Shaping a minibinder against TonB

A lone tyrosine stands out on the stretch of TonB examined here, where strands and loops mix greasy side chains with charged ones. The target was the energy transducer TonB from Gracilimonas sp., possibly just one domain of it, and the binder was a helical protein of 93 residues.

Target sequence: MNKSVLLIFLLTFIISCTNGNDNQVFEFIACTEQGAPIEFLKVTEKPTFANGEVIKENAAQYPEMARRNDIEGVVEVSFEITSNGEAHDVYISNGIGGGADETSLSVVQNSQFVPAKFKNNPQCVRTKASVLFELDNPDNVILSLEFND

Starting binder: SEEEAAEILKANEEDGKNHFKEYEKFINKELTEEQKKEGFKILAEAKEKYKKKLEELKELLANSGSEQEIRMAVFQGIDILGDARQKIKKVAQ

Structure prediction before any mutation:
């Protein structure tokens, strides 16, 4: 195989590797008005943090009261990511106390997102985040988006 | 008002019933016999969690719970339905 044929083969392989799952569809809970039935919508792109990641390390300082009382665990936060990438309707769905719940609300409320999209059209979806508080790693409070694949 | 409270509770009860019927249809139609045991286990657990959440919502509405408490209970119910849907579909994969 001469060098020109090898280069063409490598180029086509690289192009094939960069063709993602543009046809892959994910299901998310649609943003809904209070009292409306729960609906699911399809998206082609999941929401991310503004930097494109789904995990944000060092998201917050460990609250002093939680640290002193050996409170650790996962706070679950339910919220909408609007088509503009803003967090709306944010609340704790499972808390651990000690100031961690308030910290988790603040971190999510002040985060910026890339919204979910259907074929490049931004969508409003409801999702969850996990905020991990570990005493062994108190400087590394971890905020993670949870996906309903 | 009491009319609004009754409407909220009824809507959440009906929403739960409709989604659980959909999940049951999916389990029966899309899962293998080996997978059905896990699918129905997930469904049963979700029904129990949702029933408890509906009871909590009923008490909040009956005892003039705050709007924030009522919204939290409603959305916790939504999370139960969504989590169950995801888990059941994952059994099929």
């Amino acid at each position: 195989m001469n060098k020109s044929v090898l280069l063409i083969f490598l180029l086509t392989f690289i192009i094939s590797c960069t063709n993602g799952n543009d046809n892959q569809v994910f299901e998310f809970i649609a943003c809904t008005e209070q009292g409306a039935p729960i609906e699911f919508l399809k998206v082609t792109e999941k929401p991310t943090f503004a930097n494109g990641e789904v995990i944000k390390e060092n998201a917050a300082q460990y609250p002093e009261m939680a640290r002193r009382n050996d409170i650790e665990g996962v706070v679950e936060v339910s919220f909408e990511i609007t088509s503009n990438g803003e967090a709306h309707d944010v609340y704790i769905s499972n808390g651990i106390g000690g100031g961690a719940d308030e910290t988790s609300l603040s971190v999510v409320q002040n985060s910026q997102f890339v919204p979910a999209k259907f074929k490049n059209n931004p969508q409003c979806v409801r999702t969850k985040a996990s905020v991990l508080f570990e005493l062994d790693n108190p400087d590394n409070v971890i905020l993670s988006l949870e996906f309903n694949d | 008002s009491e009319e609004e409270a009754a409407e909220i509770l009824k809507a959440n009860e009906e929403d739960g019933k409709n989604h659980f019927k959909e999940y049951e249809k999916f389990i029966n139609k899309e899962l293998t016999e080996e997978q059905k045991k896990e699918g129905f286990k997930i469904l049963a657990e979700a029904k129990e969690k949702y029933k408890k959440k509906l009871e909590e919502l009923k008490e909040l509405l009956a005892n003039s719970g705050s709007e924030q408490e009522i919204r939290m209970a409603v959305f916790q119910g939504i999370d139960i339905l969504g989590d169950a849907r995801q888990k059941i579909k994952k059994v099929a994969q």

Every structure and binding effect below was computed, and however believable, none was measured. A script chose the edits, applying each step to the best sequence so far, called the working design. The starting binder had no reliably predicted position on TonB.

Step 1. Changing aspartate 15 to asparagine, in the binder's first helix, left the prediction about level. Asn15 lay against TonB's Ile38 and hydrogen-bonded to its backbone, but that brought no clear advantage, and the edit was not kept.

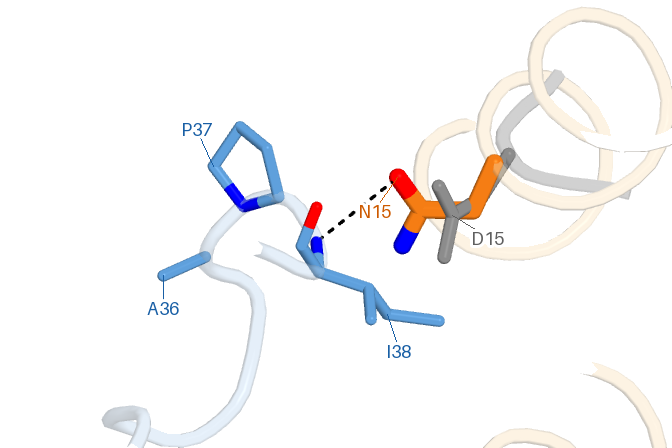
Aspartate 15 to asparagine near Pro37 and Ile38, with the old side chain gray, the new one orange and the target's residues blue. These views use one predicted model apiece and draw its polar contacts as dashes; only those that persist from model to model count as bonds in the text.

Step 2. Glutamine 86 to tyrosine, in the third helix, also scored about the same as the starting binder. The new ring rested against the target's Asn148 and nothing else. The starting sequence remained the working design.

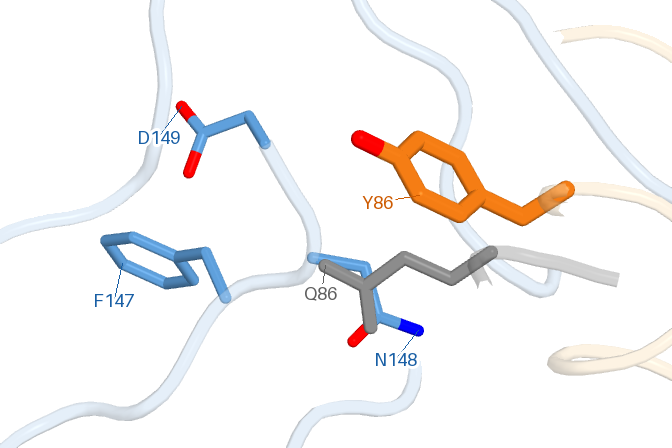
Glutamine 86 to tyrosine, with the target's Phe147, Asn148 and Asp149.

Step 3. Phenylalanine 75 to tyrosine and arginine 85 to lysine, both in the third helix, together gave a predicted loss. The binder could not be placed reliably before or after, so contacts offered no explanation.

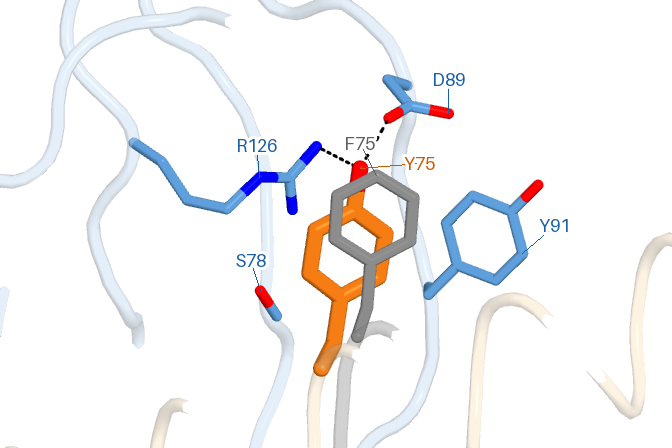
Phenylalanine 75 to tyrosine, with the target's Ser78, Asp89, Tyr91 and Arg126.

Step 4. Glutamine 86 to phenylalanine produced a large predicted gain and became the working design. The binder now had a defined position, with Phe86 nestled against TonB's Glu27, Phe28, Ile29, Phe40 and Asn148. This largely hydrophobic patch seemed to suit a plain aromatic ring. Tyrosine differs only by a hydroxyl, which may have been awkward to bury there.

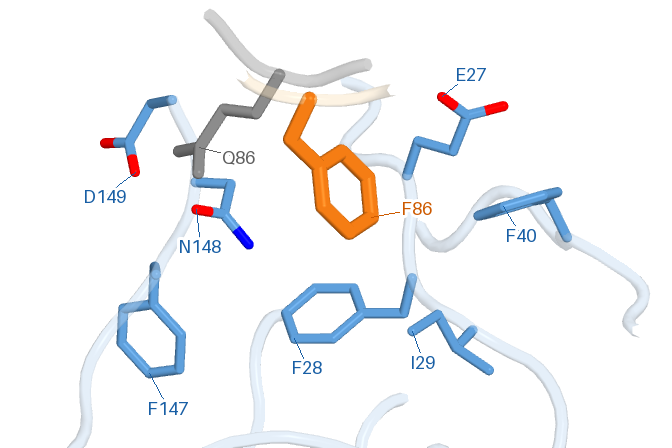
Glutamine 86 to phenylalanine, with the target's Glu27, Phe28, Ile29, Phe40 and Asn148.

Step 5. With aspartate 79 to serine and arginine 85 to histidine, the binder scored below the working design. Asp79 had made a hydrogen bond to TonB's Ser78 and a salt bridge to Arg126, whereas serine only grazed Lys128. His85 still touched the target's Phe40, but a hydrogen bond replaced the salt bridge to Glu27. Giving up these charge pairs probably accounted for the loss.

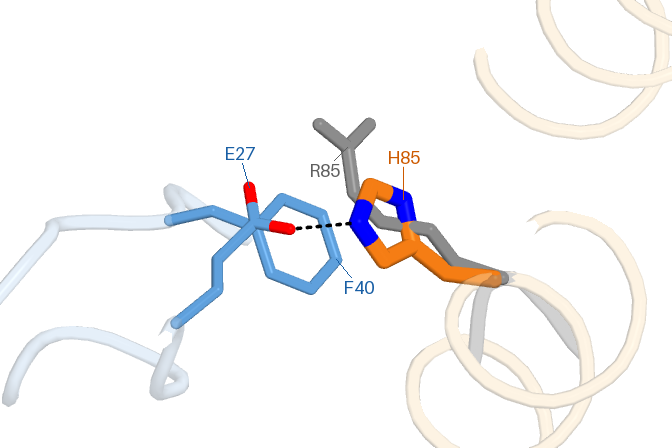
Arginine 85 to histidine, with the target's Glu27 and Phe40.

Step 6. Aspartate 79 to serine, this time with phenylalanine 86 to tryptophan, brought a large predicted loss. The binder no longer settled into a dependable position. Tryptophan may have been too bulky for the patch around TonB's Phe40, though serine also removed the charge that had paired with Arg126.

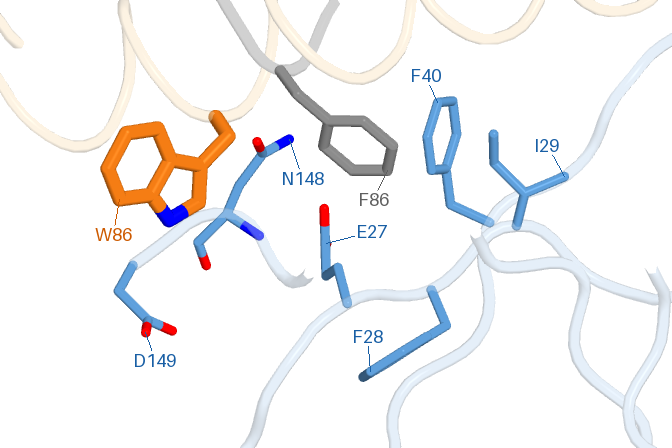
Phenylalanine 86 to tryptophan, with the target's Glu27, Phe28, Ile29 and Phe40.

Step 7. Aspartate 15 to asparagine, now on the Phe86 design, scored far below it. Asn15 kept the hydrogen bond to TonB's Ile38 backbone but left Pro37. Elsewhere, the binder's Phe86 slipped off Ile29, and its Arg71 lost a hydrogen bond to the Glu33 backbone. These modest changes did not fully explain the drop. The same edit had been neutral in step 1, perhaps because there was then no settled interface to disturb.

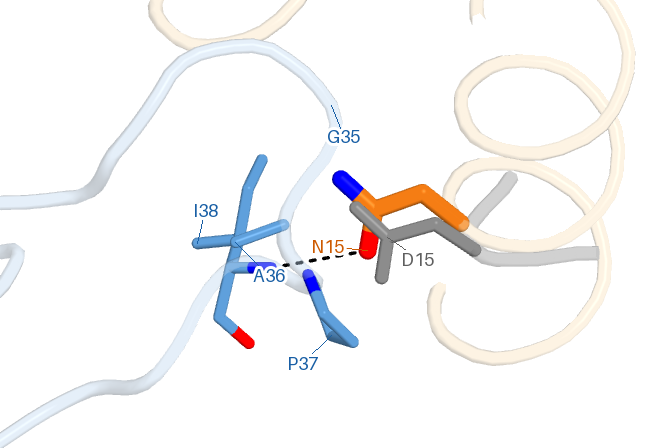
Aspartate 15 to asparagine, with the target's Gly35, Ala36, Pro37 and Ile38.

Step 8. Pairing phenylalanine 86 to leucine with glutamine 93 to arginine led to a large predicted loss, and the binder's placement became uncertain. Gln93, at the end of the chain, had only brushed TonB's Asp149. The missing ring was the likelier cause, since leucine offers less surface to the patch around Ile29 and Phe40, but neither edit was tested alone.

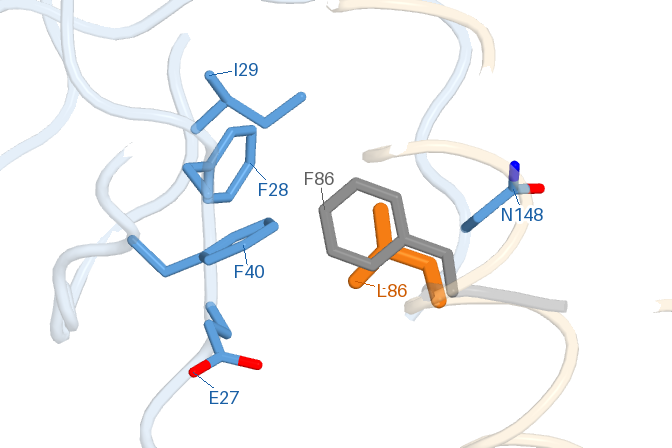
Phenylalanine 86 to leucine, with the target's Phe28, Ile29, Phe40 and Asn148.

Step 9. Glycine 82 to valine, in the third helix, scored below the working design. Glycine had made glancing contact with TonB's Ile29, Ile38 and Phe40. Valine pressed against Ile29 and Phe40, and the binder shifted, rearranging its contacts around the target's Tyr91. The lack of a side chain may have been what let the helix lie close.

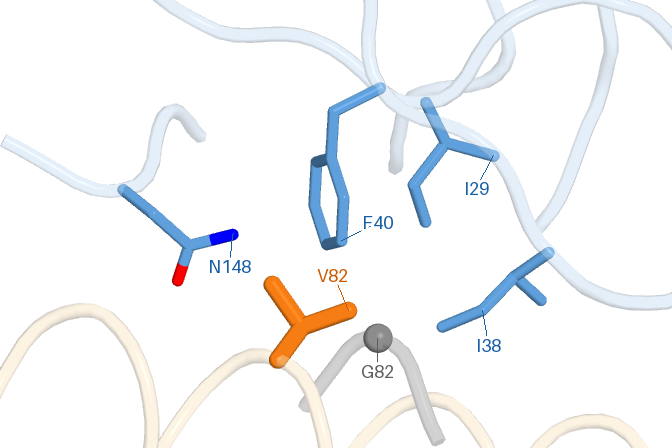
Glycine 82 to valine, with the target's Ile29, Ile38 and Phe40.

Step 10. A large predicted loss followed aspartate 83 to methionine plus arginine 85 to lysine. Asp83 had formed a salt bridge with TonB's Lys128, while Arg85 paired with Glu27 and lay on Phe40. The variant had no trustworthy placement. Methionine cannot form a salt bridge, and lysine lacks arginine's flat guanidinium group, so either edit could have contributed.

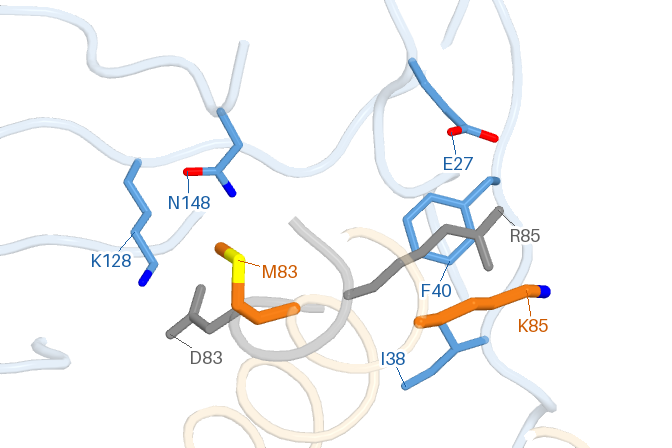
Arginine 85 to lysine and aspartate 83 to methionine, with the target's Glu27, Phe40 and Lys128.

Step 11. Phenylalanine 75 to asparagine, combined with phenylalanine 86 to tryptophan, scored far below the working design. Phe75 had touched TonB's Thr32, Asp89, Tyr91 and Arg126; asparagine kept only Tyr91, adding a backbone hydrogen bond to it. Trp86 reached only Asn148, leaving the hydrophobic patch. That again suggested tryptophan fitted poorly, although both positions lost contacts.

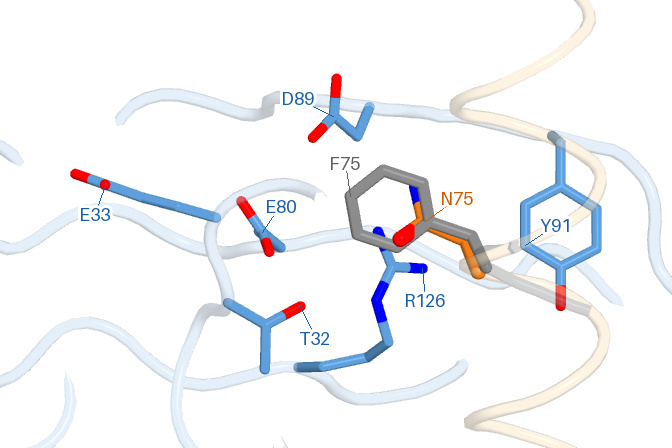
Phenylalanine 75 to asparagine, with the target's Thr32, Asp89, Tyr91 and Arg126.

Step 12. Phenylalanine 75 to aspartate, together with aspartate 79 to tryptophan, gave a predicted gain, and both edits entered the working design. In effect, the acid and the ring traded places along the helix, and the binder shifted. Asp75 lay against TonB's Tyr91 and took over the hydrogen bond to Ser78 and the salt bridge to Arg126. Trp79 spread over Ile29, Ser78, Arg126, Thr127 and Lys128, also hydrogen-bonding to Ser78. The pair probably worked by preserving the charge pairing while adding a broad ring, which suits the long aliphatic stems of arginine and lysine.

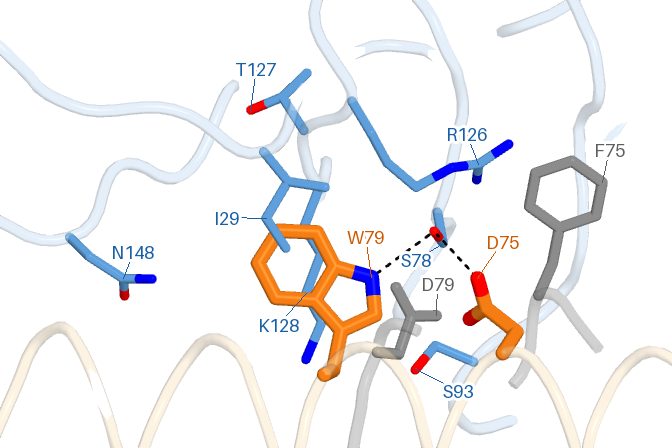
Aspartate 79 to tryptophan and phenylalanine 75 to aspartate, with the target's Ile29, Ser78, Arg126, Thr127 and Lys128.

Step 13. Aspartate 15 to asparagine, with tryptophan 79 to aspartate, caused a large predicted loss. Asp79 hydrogen-bonded to TonB's Ser78 and Tyr91 but gave up the ring's coverage from Ile29 to Lys128. Asn15 kept its hold on Pro37 and the Ile38 backbone. The lost packing was a plausible cause, but asparagine had been costly by itself in step 7.

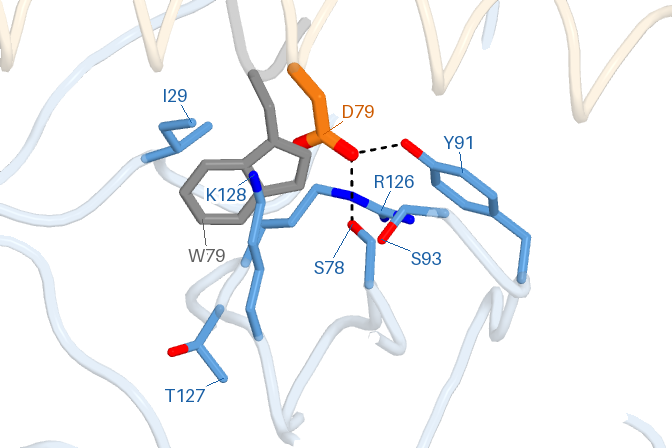
Tryptophan 79 to aspartate, with the target's Ile29, Ser78, Tyr91, Arg126 and Lys128.

Step 14. Isoleucine 8 to leucine, in the first helix, and arginine 71 to lysine, in the third, scored above the working design, and both were carried forward. Ile8 had no consistent contact, while leucine skimmed TonB's Gln34 and Gly35. Lys71 stayed against Tyr91 without arginine's hydrogen bond, and the binder's Met72 came to rest on that ring too. Snugger packing there may have helped, but such small changes did not clearly explain the gain.

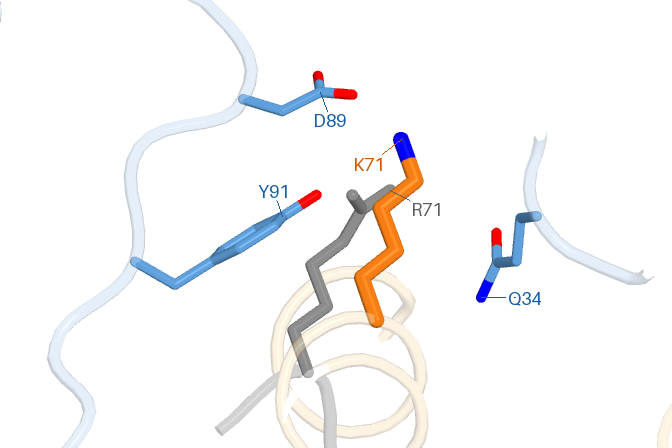
Arginine 71 to lysine, with the target's Gln34, Asp89 and Tyr91.

Step 15. Isoleucine 78 to phenylalanine and tryptophan 79 to tyrosine resulted in a large predicted loss, with no reliable binding position. The binder's Ile78 had fitted against TonB's Ile29 and Ile38. A ring may have crowded that spot, while tyrosine may have covered less of the surface around Arg126 than tryptophan had.

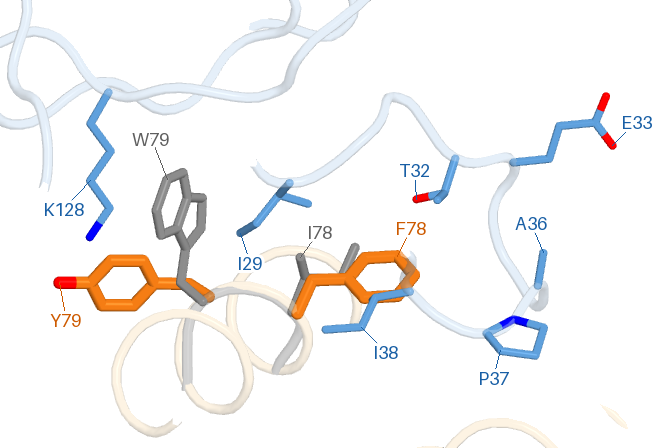
Tryptophan 79 to tyrosine and isoleucine 78 to phenylalanine, laid onto the earlier design's pose, with the target's Ile29, Ile38 and Lys128.

Step 16. After glutamine 68 to histidine and aspartate 75 to glutamate, both in the third helix, the binder scored far below the working design. Glu75 retained aspartate's contacts with TonB's Ser78, Tyr91 and Arg126. His68 lost glutamine's faint touch on Tyr91, and the binder's Met72 also left that ring. The longer acid may have nudged the helix away, but the contacts did not account for a loss this size.

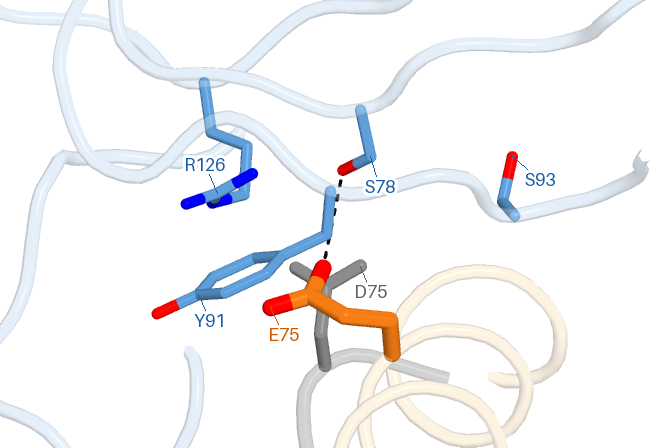
Aspartate 75 to glutamate, with the target's Ser78, Tyr91 and Arg126.

Step 17. Glycine 82 to valine, repeated on the newer working design, gave a large predicted loss. Valine again met TonB's Ile29 and Phe40. Although the binder's Asp75 gained a hydrogen bond to Ser93, both it and Met72 came off Tyr91, and the binder's Ile78 left Ile29. As in step 9, the added bulk seemed to act as a wedge.

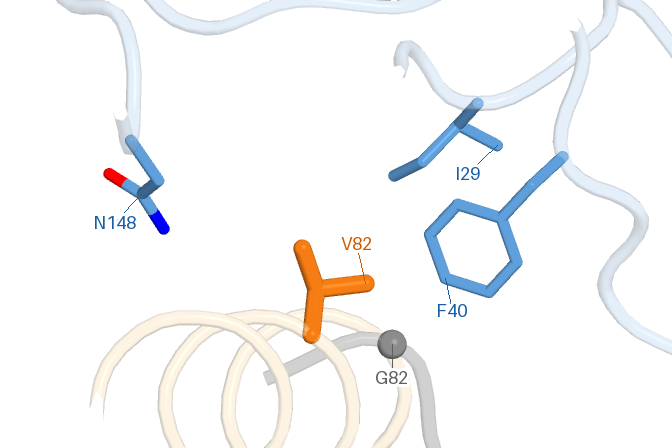
Glycine 82 to valine, with the target's Ile29, Phe40 and Asn148.

Step 18. Aspartate 15 to tyrosine, alongside glycine 82 to methionine, scored far below the working design and left the binder's position unresolved. Both edits put large side chains where small ones had approached the target closely, Asp15 at TonB's Pro37 and Ile38, and Gly82 at Ile29, Ile38 and Phe40. Crowding at either place could have been responsible.

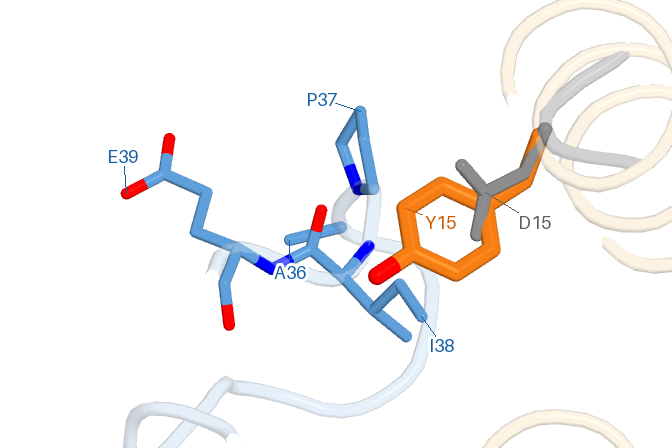
Aspartate 15 to tyrosine, laid onto the earlier design's pose, with the target's Ala36, Pro37, Ile38 and Glu39.

The best design overall came from step 14. It differed from the start at Leu8, Lys71, Asp75, Trp79 and Phe86, scored far above it, and had a confidently predicted interface.

Final binder: SEEEAAELLKANEEDGKNHFKEYEKFINKELTEEQKKEGFKILAEAKEKYKKKLEELKELLANSGSEQEIKMAVDQGIWILGDARFKIKKVAQ

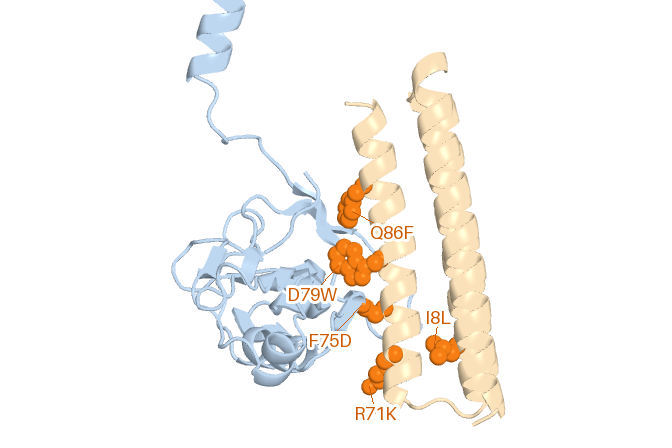
The final complex, with the target pale blue, the binder pale orange and the side chains that differ from the start as orange spheres.

The predictions favored a third helix lying close across TonB's strands. The clearest preference was for phenylalanine at binder position 86, on the patch around the target's Phe28, Ile29 and Phe40. Next came a pair, a short acid at 75 facing Ser78 and Arg126, and tryptophan at 79 spanning Ile29 to Lys128. Glycine at 82 appeared to leave room for the binder's Ile78 and Leu81 to reach the target's isoleucines.

Around that core, the binder's Lys71 and Met72 rested on TonB's Tyr91, its Arg85 and Lys89 paired with Glu27, and its Lys90 bonded to the Asp149 backbone. From the first helix, Asp15 and His19 held the backbone of the target's Ile38.

The predictions argued most directly against valine at 82 and, once the interface had formed, asparagine at 15. Tyrosine at 86 brought no benefit. Tryptophan or leucine at 86, replacements for Arg85 or Asp83, a ring at 78, smaller residues in place of Trp79 and glutamate at 75 also looked unfavorable, though each was tried only alongside another edit.